Mutating a minibinder against a NucS domain protein

The target is an endonuclease NucS domain-containing protein from Bacillales.

Target sequence: MYNVSSGKAVKIEATTFSEINYKESDIEELLRKNIDMICDEEESMLIVGRQVRNAQHGISDLTAVDNKGNIVLIEIKRDRKDIESRKEAFEFQAIRYAAGYATIEDPEDLVNKIYAPYIERYRGEFESGFLTSVELGNRKLMEFLKTNGAESNFNQSQEIILVASDFDEQTLSAVAWLNSYTVNISCYKMIPYKIKDEVYI

Starting binder sequence: GRGREFLDEDGWTIEELREFKAQYQELFDIFEKLEARGYKNAEAYLRALRPLFPKFMRRYERALEEDRRQREEERRQ

Predicted structure:
């Protein structure tokens, strides 16, 4: 692939996260701070959790609420090799993670269980003031839902987003199969590129 | 020496398969309860689980049979 600007072509070379020494935790942090990278122009998401343990003994890499009021589970794998090592349990794992979030009854329940602990862990990223993490979480989540007209649709559906630099055919077939059953799951490729020793994602 | 732990064709132990069986049953319970409460997407999850469970049970039953054969051959030696 080449970038062409000002009449000059510069080679853009795809690489892998492994080759640039990115761990899954680095990709996780990148997405946590820049979630719009994986949002379509009509989508927005509020990150409400990181490394959230659910009742099914799984750990969700990132948890978000989208502008439709869905709880979004974001699973990050560094590269195709990491994805292939888990393929036999993929459909089951996706459904299991959704089950843990499907039981959340209302926005206050999400704040108490997930968002307030997240705010407490990252309190320096939030506006200072006298609000507790629970109070601040309730305010921010309800403002997000209200701004997007999603209050009445809270957690009526769950979405799973897989993020990786590549996906094998078995994974893509499983995703297609799950979507044919209206289990909402998406694959997002995040491909780091190299331009003159600089890395772009 | 030390007894060999059976691994199925995908590298799973009998205990891992047993744990998955229990997890399948728990998921059916969760989504059936959610469906009873009126959660509309629970039906989608249940429909997706229905074909997955028989496929898993065939794998589990094959693994049990193969483990039994392996243990029987070890006793003869």
């Amino acid at each position: 692939m080449y970038n062409v600007s000002s009449g000059k072509a510069v080679k853009i070379e795809a690489t892998t996260f492994s080759e640039i020494n990115y761990k899954e935790s680095d990709i996780e942090e990148l997405l946590r701070k820049n979630i719009d990278m994986i949002c379509d122009e009509e989508e927005s998401m509020l990150i409400v959790g990181r490394q959230v343990r659910n009742a099914q003994h799984g750990i969700s890499d990132l948890t978000a609420v989208d502008n439709k009021g869905n709880i979004v589970l974001i699973e990050i794998k560094r590269d195709r090799k990491d994805i292939e090592s888990r393929k036999e349990a993929f459909e089951f794992q996706a459904i299991r993670y959704a089950a843990g979030y499907a039981t959340i009854e209302d926005p206050e329940d999400l704040v108490n269980k997930i968002y307030a602990p997240y705010i407490e862990r990252y309190r320096g990223e939030f506006e200072s003031g006298f609000l507790t993490s629970v109070e601040l979480g309730n305010r921010k989540l309800m403002e997000f839902l209200k701004t997007n007209g999603a209050e009445s649709n809270f957690n009526q559906s769950q979405e799973i987003i897989l993020v990786a630099s590549d996906f094998d055919e078995q994974t893509l077939s499983a995703v297609a199969w799950l979507n044919s059953y209206t289990v909402n799951i998406s694959c997002y490729k995040m491909i780091p590129y190299k331009i003159k020793d600089e890395v772009y994602i | 020496g030390r007894g060999r732990e059976f691994l199925d064709e995908d590298g799973w132990t009998i205990e891992e398969l047993r744990e998955f069986k229990a997890q399948y049953q728990e998921l059916f319970d969760i989504f059936e309860k959610l469906e009873a409460r009126g959660y509309k997407n629970a039906e989608a999850y249940l429909r997706a689980l229905r074909p997955l469970f028989p496929k898993f049970m065939r794998r589990y039953e094959r693994a049990l049979e193969e483990d039994r054969r392996q243990r029987e051959e070890e006793r003869r030696q």

Every structure and every effect on binding described here is a computer prediction, not a measurement.

1. Problem: The binder's loop residue W12 only grazes target E88. What does W12M do? Solution: It comes out ahead in the prediction and becomes the current lead. M12 rests against target K87, and binder E16 gains a salt bridge to that lysine, while binder N41 loses its hydrogen bond to the target's Q156 backbone. Flexible methionine may leave more room for the charges to pair.

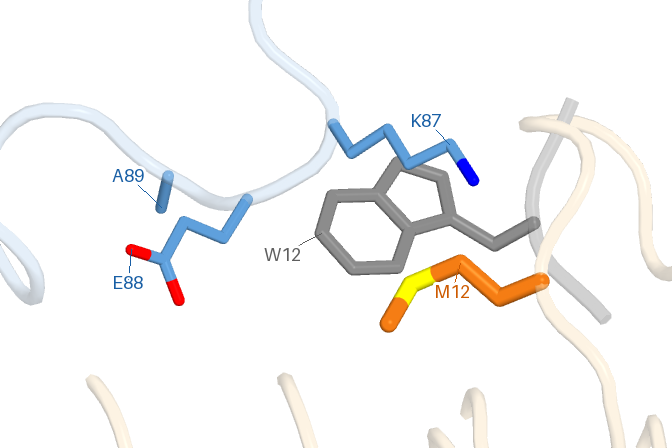
W12M, with the old side chain in gray, the new one in orange, and target K87, E88 and A89 in blue. Each close-up shows one of several predicted models, with close polar atoms joined by dashes; the text counts only contacts that most of the models share.

2. Problem: A48, on binder helix 2, sits against target W177 and Y181. How does A48V fare? Solution: The prediction puts it behind, so alanine stays. Valine keeps both aromatic partners and adds target I95 and L178. Despite this, its branched side chain probably crowds the site or suits the helix less well.

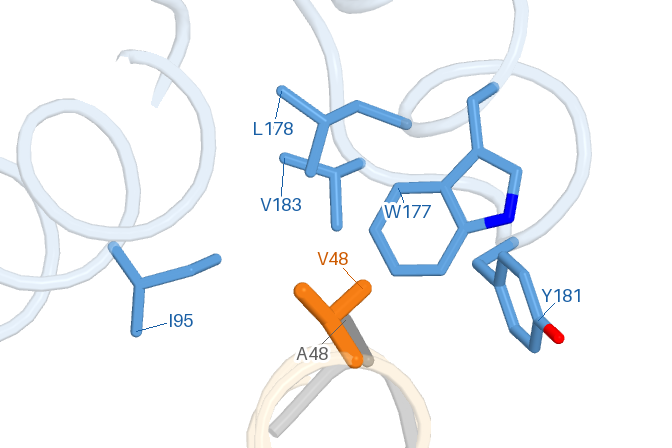
A48V among target I95, W177, L178 and Y181.

3. Problem: E16, on binder helix 1, forms the salt bridge with target K87. What follows from E16V? Solution: It comes out far behind in the prediction and is dropped. The variant cannot be placed reliably on the target. Valine has no charge to offer the lysine, so that pairing may help orient the binder.

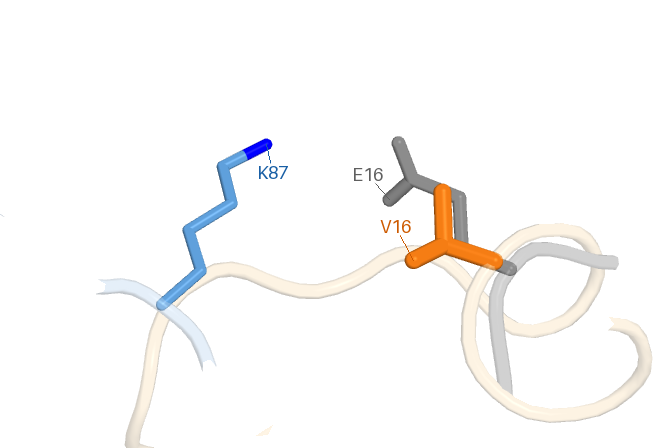
E16V laid onto the earlier design's pose, beside target K87.

4. Problem: On binder helix 1, I30 brushes target Q56 and T103, while F31 lies against target I95 and A99. What happens with I30N and F31T together? Solution: The pair lands far behind in the prediction, and neither is kept. N30 hydrogen-bonds to Q56, but T31 hardly reaches A99. Two polar side chains probably suit this largely nonpolar face poorly, though their effects cannot be separated.

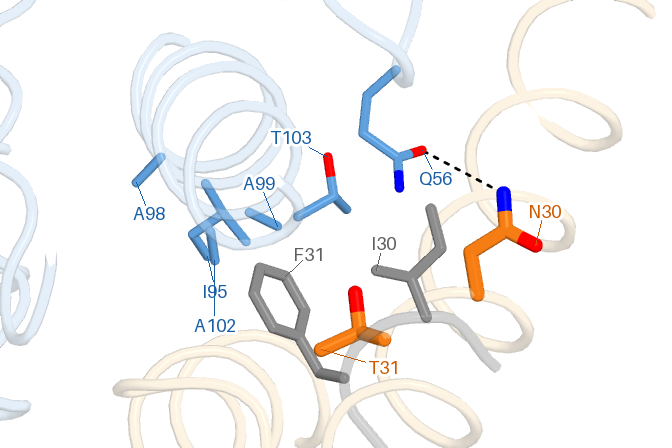
I30N and F31T near target Q56, I95, A99 and T103.

5. Problem: Binder A44, on helix 2, lightly touches target Y181, T182 and V183. Where does A44F leave the design? Solution: Far behind the current lead in the prediction, so it is set aside. Phenylalanine does settle against T182, and the contacts alone do not explain the result. The ring may be too bulky for so close an approach.

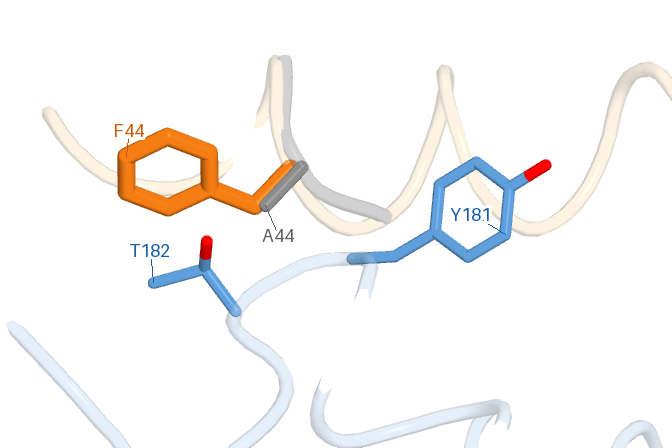
A44F beside target Y181 and T182.

6. Problem: L52, further along binder helix 2, contacts target E91 and W177. What is the effect of L52V? Solution: Valine comes out far behind in the prediction, and leucine remains. No dependable arrangement of the complex emerges. Both residues are hydrophobic, which suggests that leucine's reach and shape matter here.

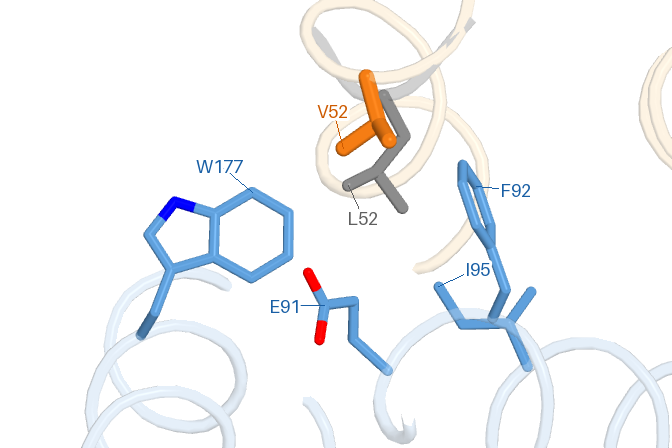
L52V with target E91, F92, I95 and W177.

7. Problem: On binder helix 2, A48 meets target W177 and Y181, and P51 also meets W177. How do A48L and P51L perform together? Solution: They fall behind in the prediction and are discarded. L48 adds target I95 and L178, and L51 adds Y181. Elsewhere, binder F31 leaves I95 and binder Y45 loses its hydrogen bond to target Q158. Added bulk may displace neighboring contacts.

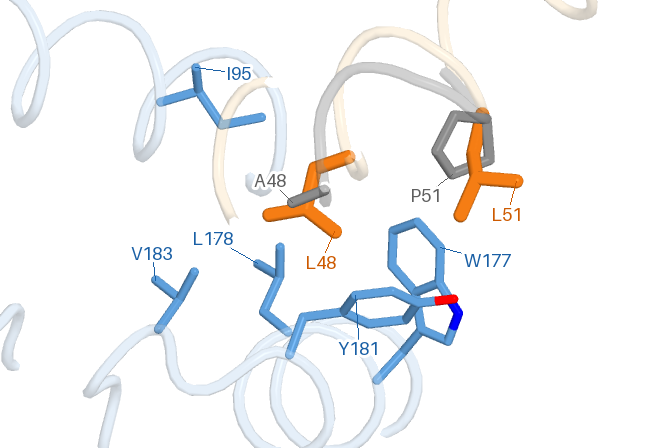
A48L and P51L against target I95, W177, L178 and Y181.

8. Problem: Binder loop residue M12 leans on target K87, and E26 on binder helix 1 hydrogen-bonds to target Q56. What comes of M12W with E26N? Solution: This round comes out behind in the prediction, leaving the current lead in place. W12 also contacts K87, while N26 only skims Q56. The result agrees with round 1, but the missing hydrogen bond could contribute too.

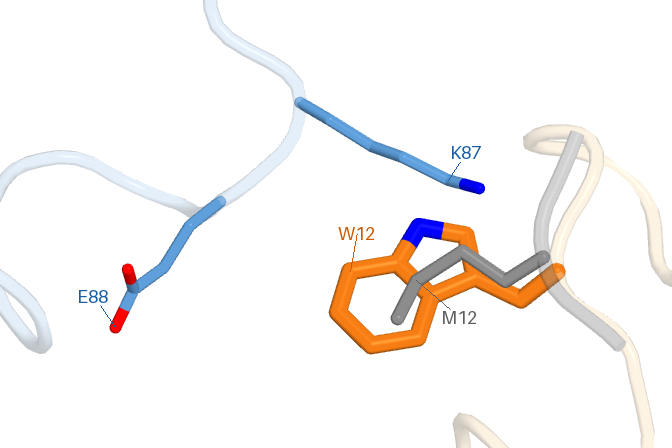
M12W beside target K87 and E88.

9. Problem: F20, on binder helix 1, lies against target E88 in the current lead. How does F20R compare? Solution: In the prediction it comes out behind, so phenylalanine is retained. R20 contacts target F92, and the binder shifts. Binder Q23 and I30 gain contacts, but binder E16, L34 and A48 part from target K87, A102 and W177, respectively. Accommodating a charge here seems to unsettle distant parts of the interface.

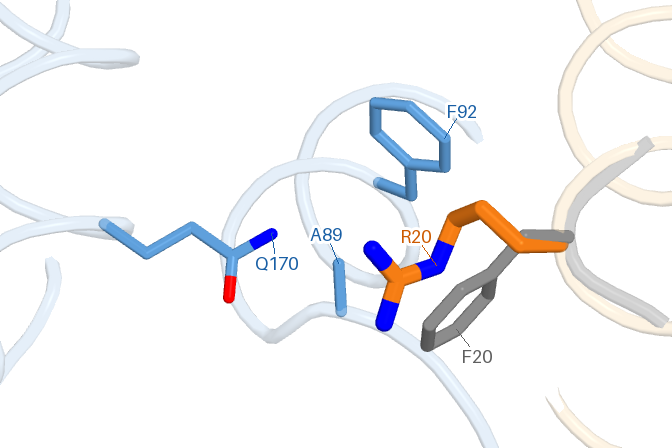
F20R with target A89, F92 and Q170, the old binder laid onto the new pose.

10. Problem: R37, on binder helix 1, makes a salt bridge with target E105. What does R37Q bring? Solution: The mutation ends up behind in the prediction and is not adopted. Q37 finds no lasting partner, and the binder moves, losing contacts that include its E16 bridge to target K87. The long, positive arginine probably helps hold the helix in position.

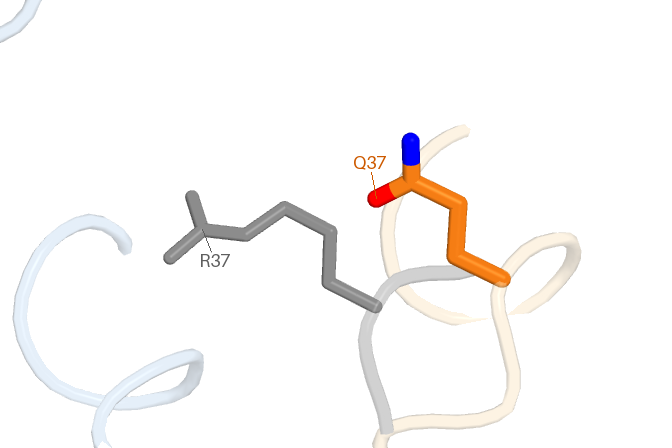
R37Q, the old binder laid onto the new pose, with no target residue near enough to draw.

11. Problem: Binder L49, on helix 2, presses against target I95. What about L49K? Solution: Lysine comes out far behind in the prediction and is rejected. The binder's placement becomes uncertain, plausibly because burying a charge against a hydrophobic surface is costly.

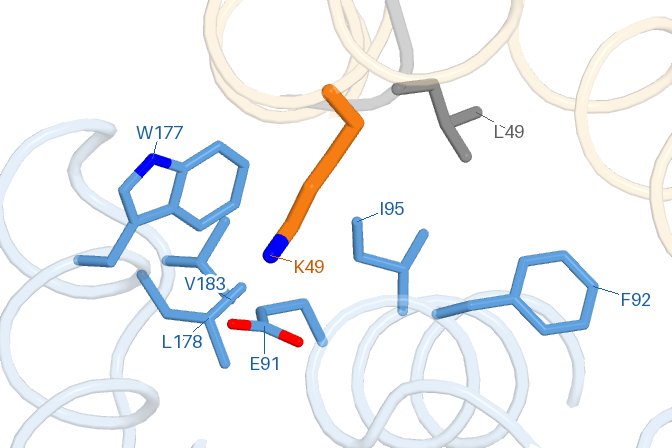
L49K laid onto the earlier design's pose, near target F92, I95 and W177.

12. Problem: N41, on binder helix 2, touches target S157. How does N41Q fare? Solution: Glutamine comes out ahead in the prediction and joins M12 in the current lead. It keeps the S157 contact and hydrogen-bonds to the backbone of target T182. The extra methylene likely brings the amide within reach of this partner.

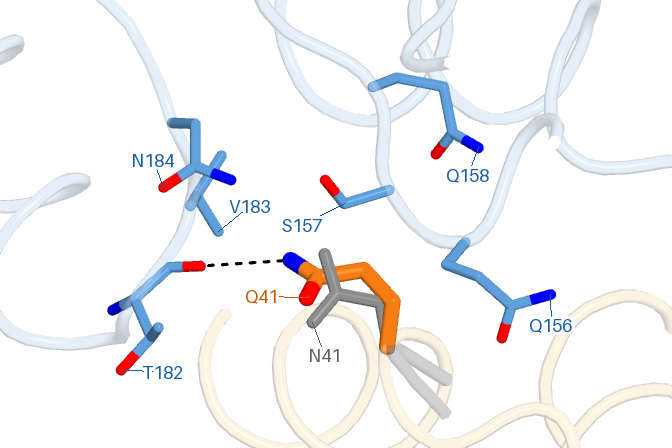
N41Q among target Q156, S157, Q158 and T182.

13. Problem: I30 on binder helix 1 grazes target T103, and A44 on helix 2 sits against target T182. What results from I30F with A44Y? Solution: The prediction places the pair far behind, and both are dropped. F30 reaches target Q56 and Y44 stays on T182, but binder L34 and Y39 lose their packing against target A102. Round 5 makes the ring at position 44 a suspect, although I30F may share responsibility.

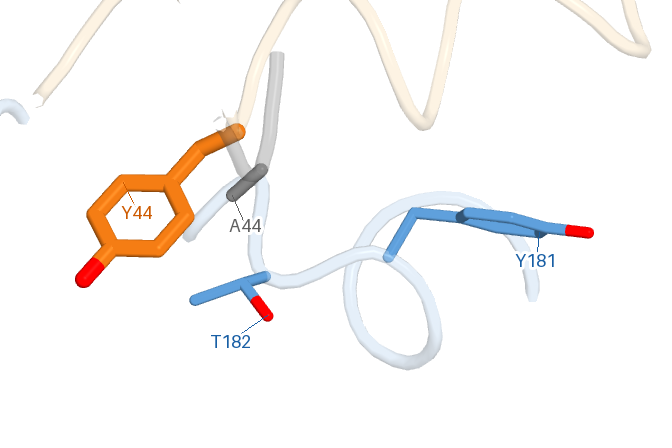
A44Y beside target Y181 and T182.

14. Problem: Binder loop residue Y39 rests on target A102 and Q156, and hydrogen-bonds to target Q158 and the N155 backbone. What does Y39N do? Solution: It comes out far behind in the prediction, so the current lead stands. The variant has no convincing position on the target. Small, polar asparagine probably cannot cover the surface that tyrosine does.

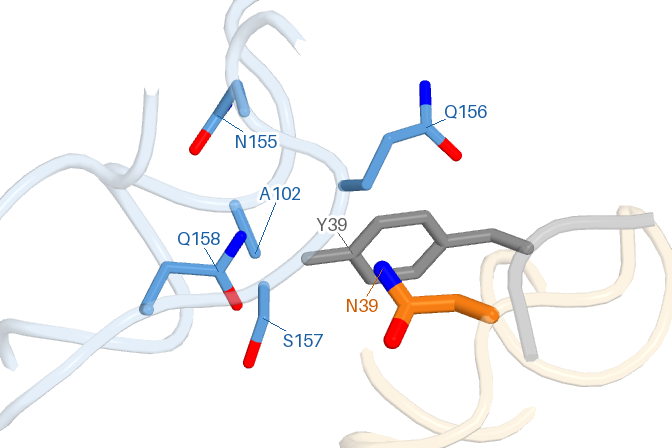
Y39N with target A102, N155, Q156 and Q158.

15. Problem: F31 on binder helix 1 contacts target I95 and A99, and loop residue Y39 has the partners just described. Where do F31I and Y39L together leave the design? Solution: Ahead in the prediction, and both enter the current lead. I31 only brushes A99, and L39 retains target Q156 without the hydrogen bonds. Binder D10, L34 and R37 gain packing against target R86, T103 and E105, respectively. Smaller side chains that remain hydrophobic may let the binder settle better, but neither mutation can be credited alone.

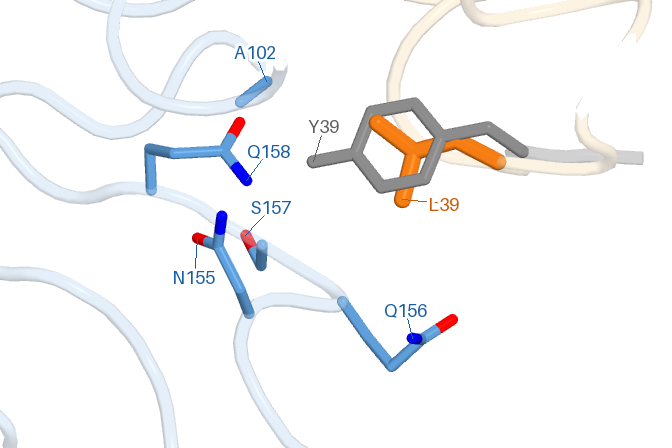
Y39L with target A102, N155, Q156 and Q158.

16. Problem: R47, on binder helix 2, lies along target Y181. How does R47M compare? Solution: Methionine comes out behind in the prediction, and arginine stays. M47 still meets Y181, but binder D10, Q23 and A44 lose contact with target R86, R96 and T182, respectively. Arginine's positive group may suit the aromatic ring, though the local contacts do not establish this.

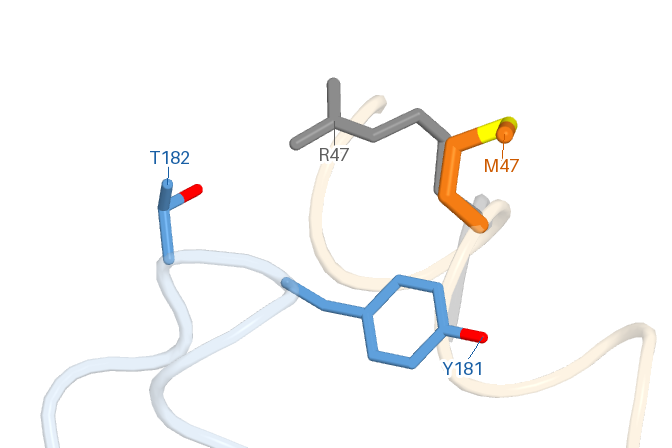
R47M beside target Y181 and T182.

17. Problem: Y24 on binder helix 1 touches target F92, while L52 on helix 2 nestles among target E88, E91, F92 and W177. What follows from Y24A with L52R? Solution: Together they come out far behind in the prediction and are not kept. A24 still touches F92. R52 keeps W177 and forms a salt bridge with E91, but gives up E88 and F92. The charge pair apparently cannot offset thinner hydrophobic coverage, to which either mutation may contribute.

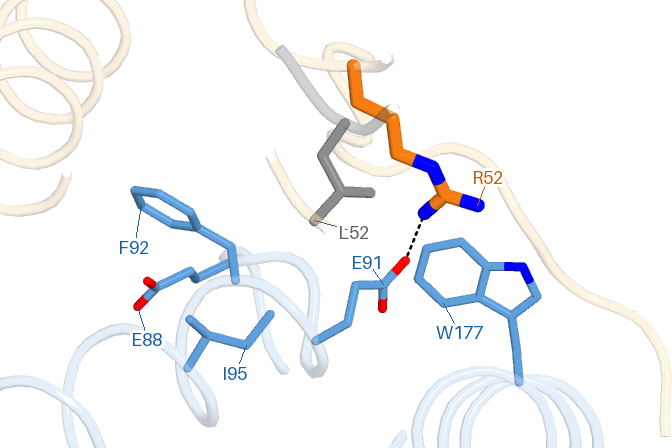
L52R among target E88, E91, F92 and W177.

18. Problem: Y45, on binder helix 2, contacts target I95, A98, A99 and V183 and hydrogen-bonds to target Q158. What is the effect of Y45I? Solution: The prediction leaves it far behind, and tyrosine is retained. No trustworthy binding geometry is found. Isoleucine lacks both the broad ring and the hydroxyl, so it probably cannot span the hydrophobic patch and its polar edge.

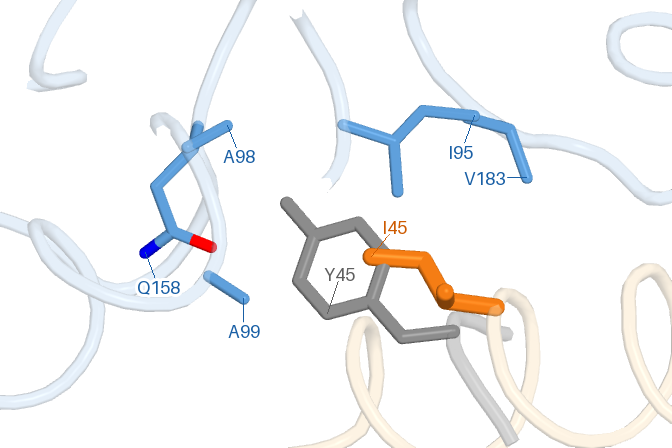
Y45I with target I95, A98, A99, Q158 and V183.

The best design overall comes from round 15 and carries W12M, F31I, Y39L and N41Q. It comes out far ahead of the starting binder in the prediction, with a confidently modelled interface.

Final binder sequence: GRGREFLDEDGMTIEELREFKAQYQELFDIIEKLEARGLKQAEAYLRALRPLFPKFMRRYERALEEDRRQREEERRQ

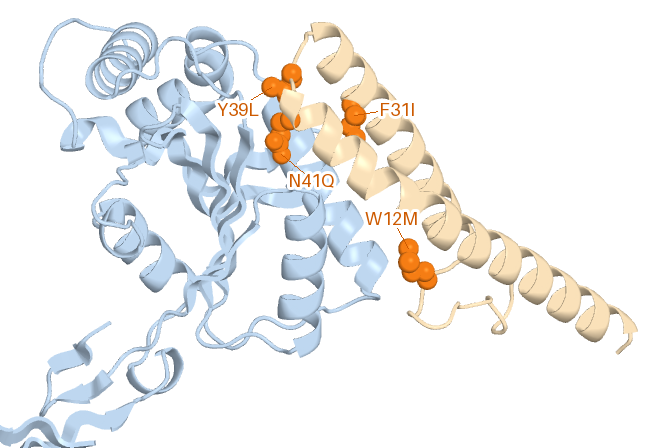
The whole final complex, with the target in pale blue, the binder in pale orange and the side chains that differ from the start as orange spheres.

What does this target want from a binder? The predictions favor well-fitted hydrophobic coverage of target F92, I95, A99, W177 and Y181. Binder helix 1 supplies F20, Y24, L27 and L34 to this face. On helix 2, the favored choices are tyrosine at 45, leucines at 49 and 52, and small alanines at 44 and 48.

Around that core, the predictions favor binder residues with reach: glutamine at 41 for the target's T182 backbone, and arginines at 37 and 47 near target E105 and Y181. They also favor binder M12 and E16, although their contacts with target K87 do not stand out in the final complex. Binder I31 and L39 are supported only as a pair.

The predictions argue against positive charge at binder positions 20 and 49, aromatic rings at 44, extra bulk at 48, shorter side chains at 45 and 52, and a small polar residue at 39 and possibly 31. A new contact is not enough on its own, since several mutations add one and still come out behind.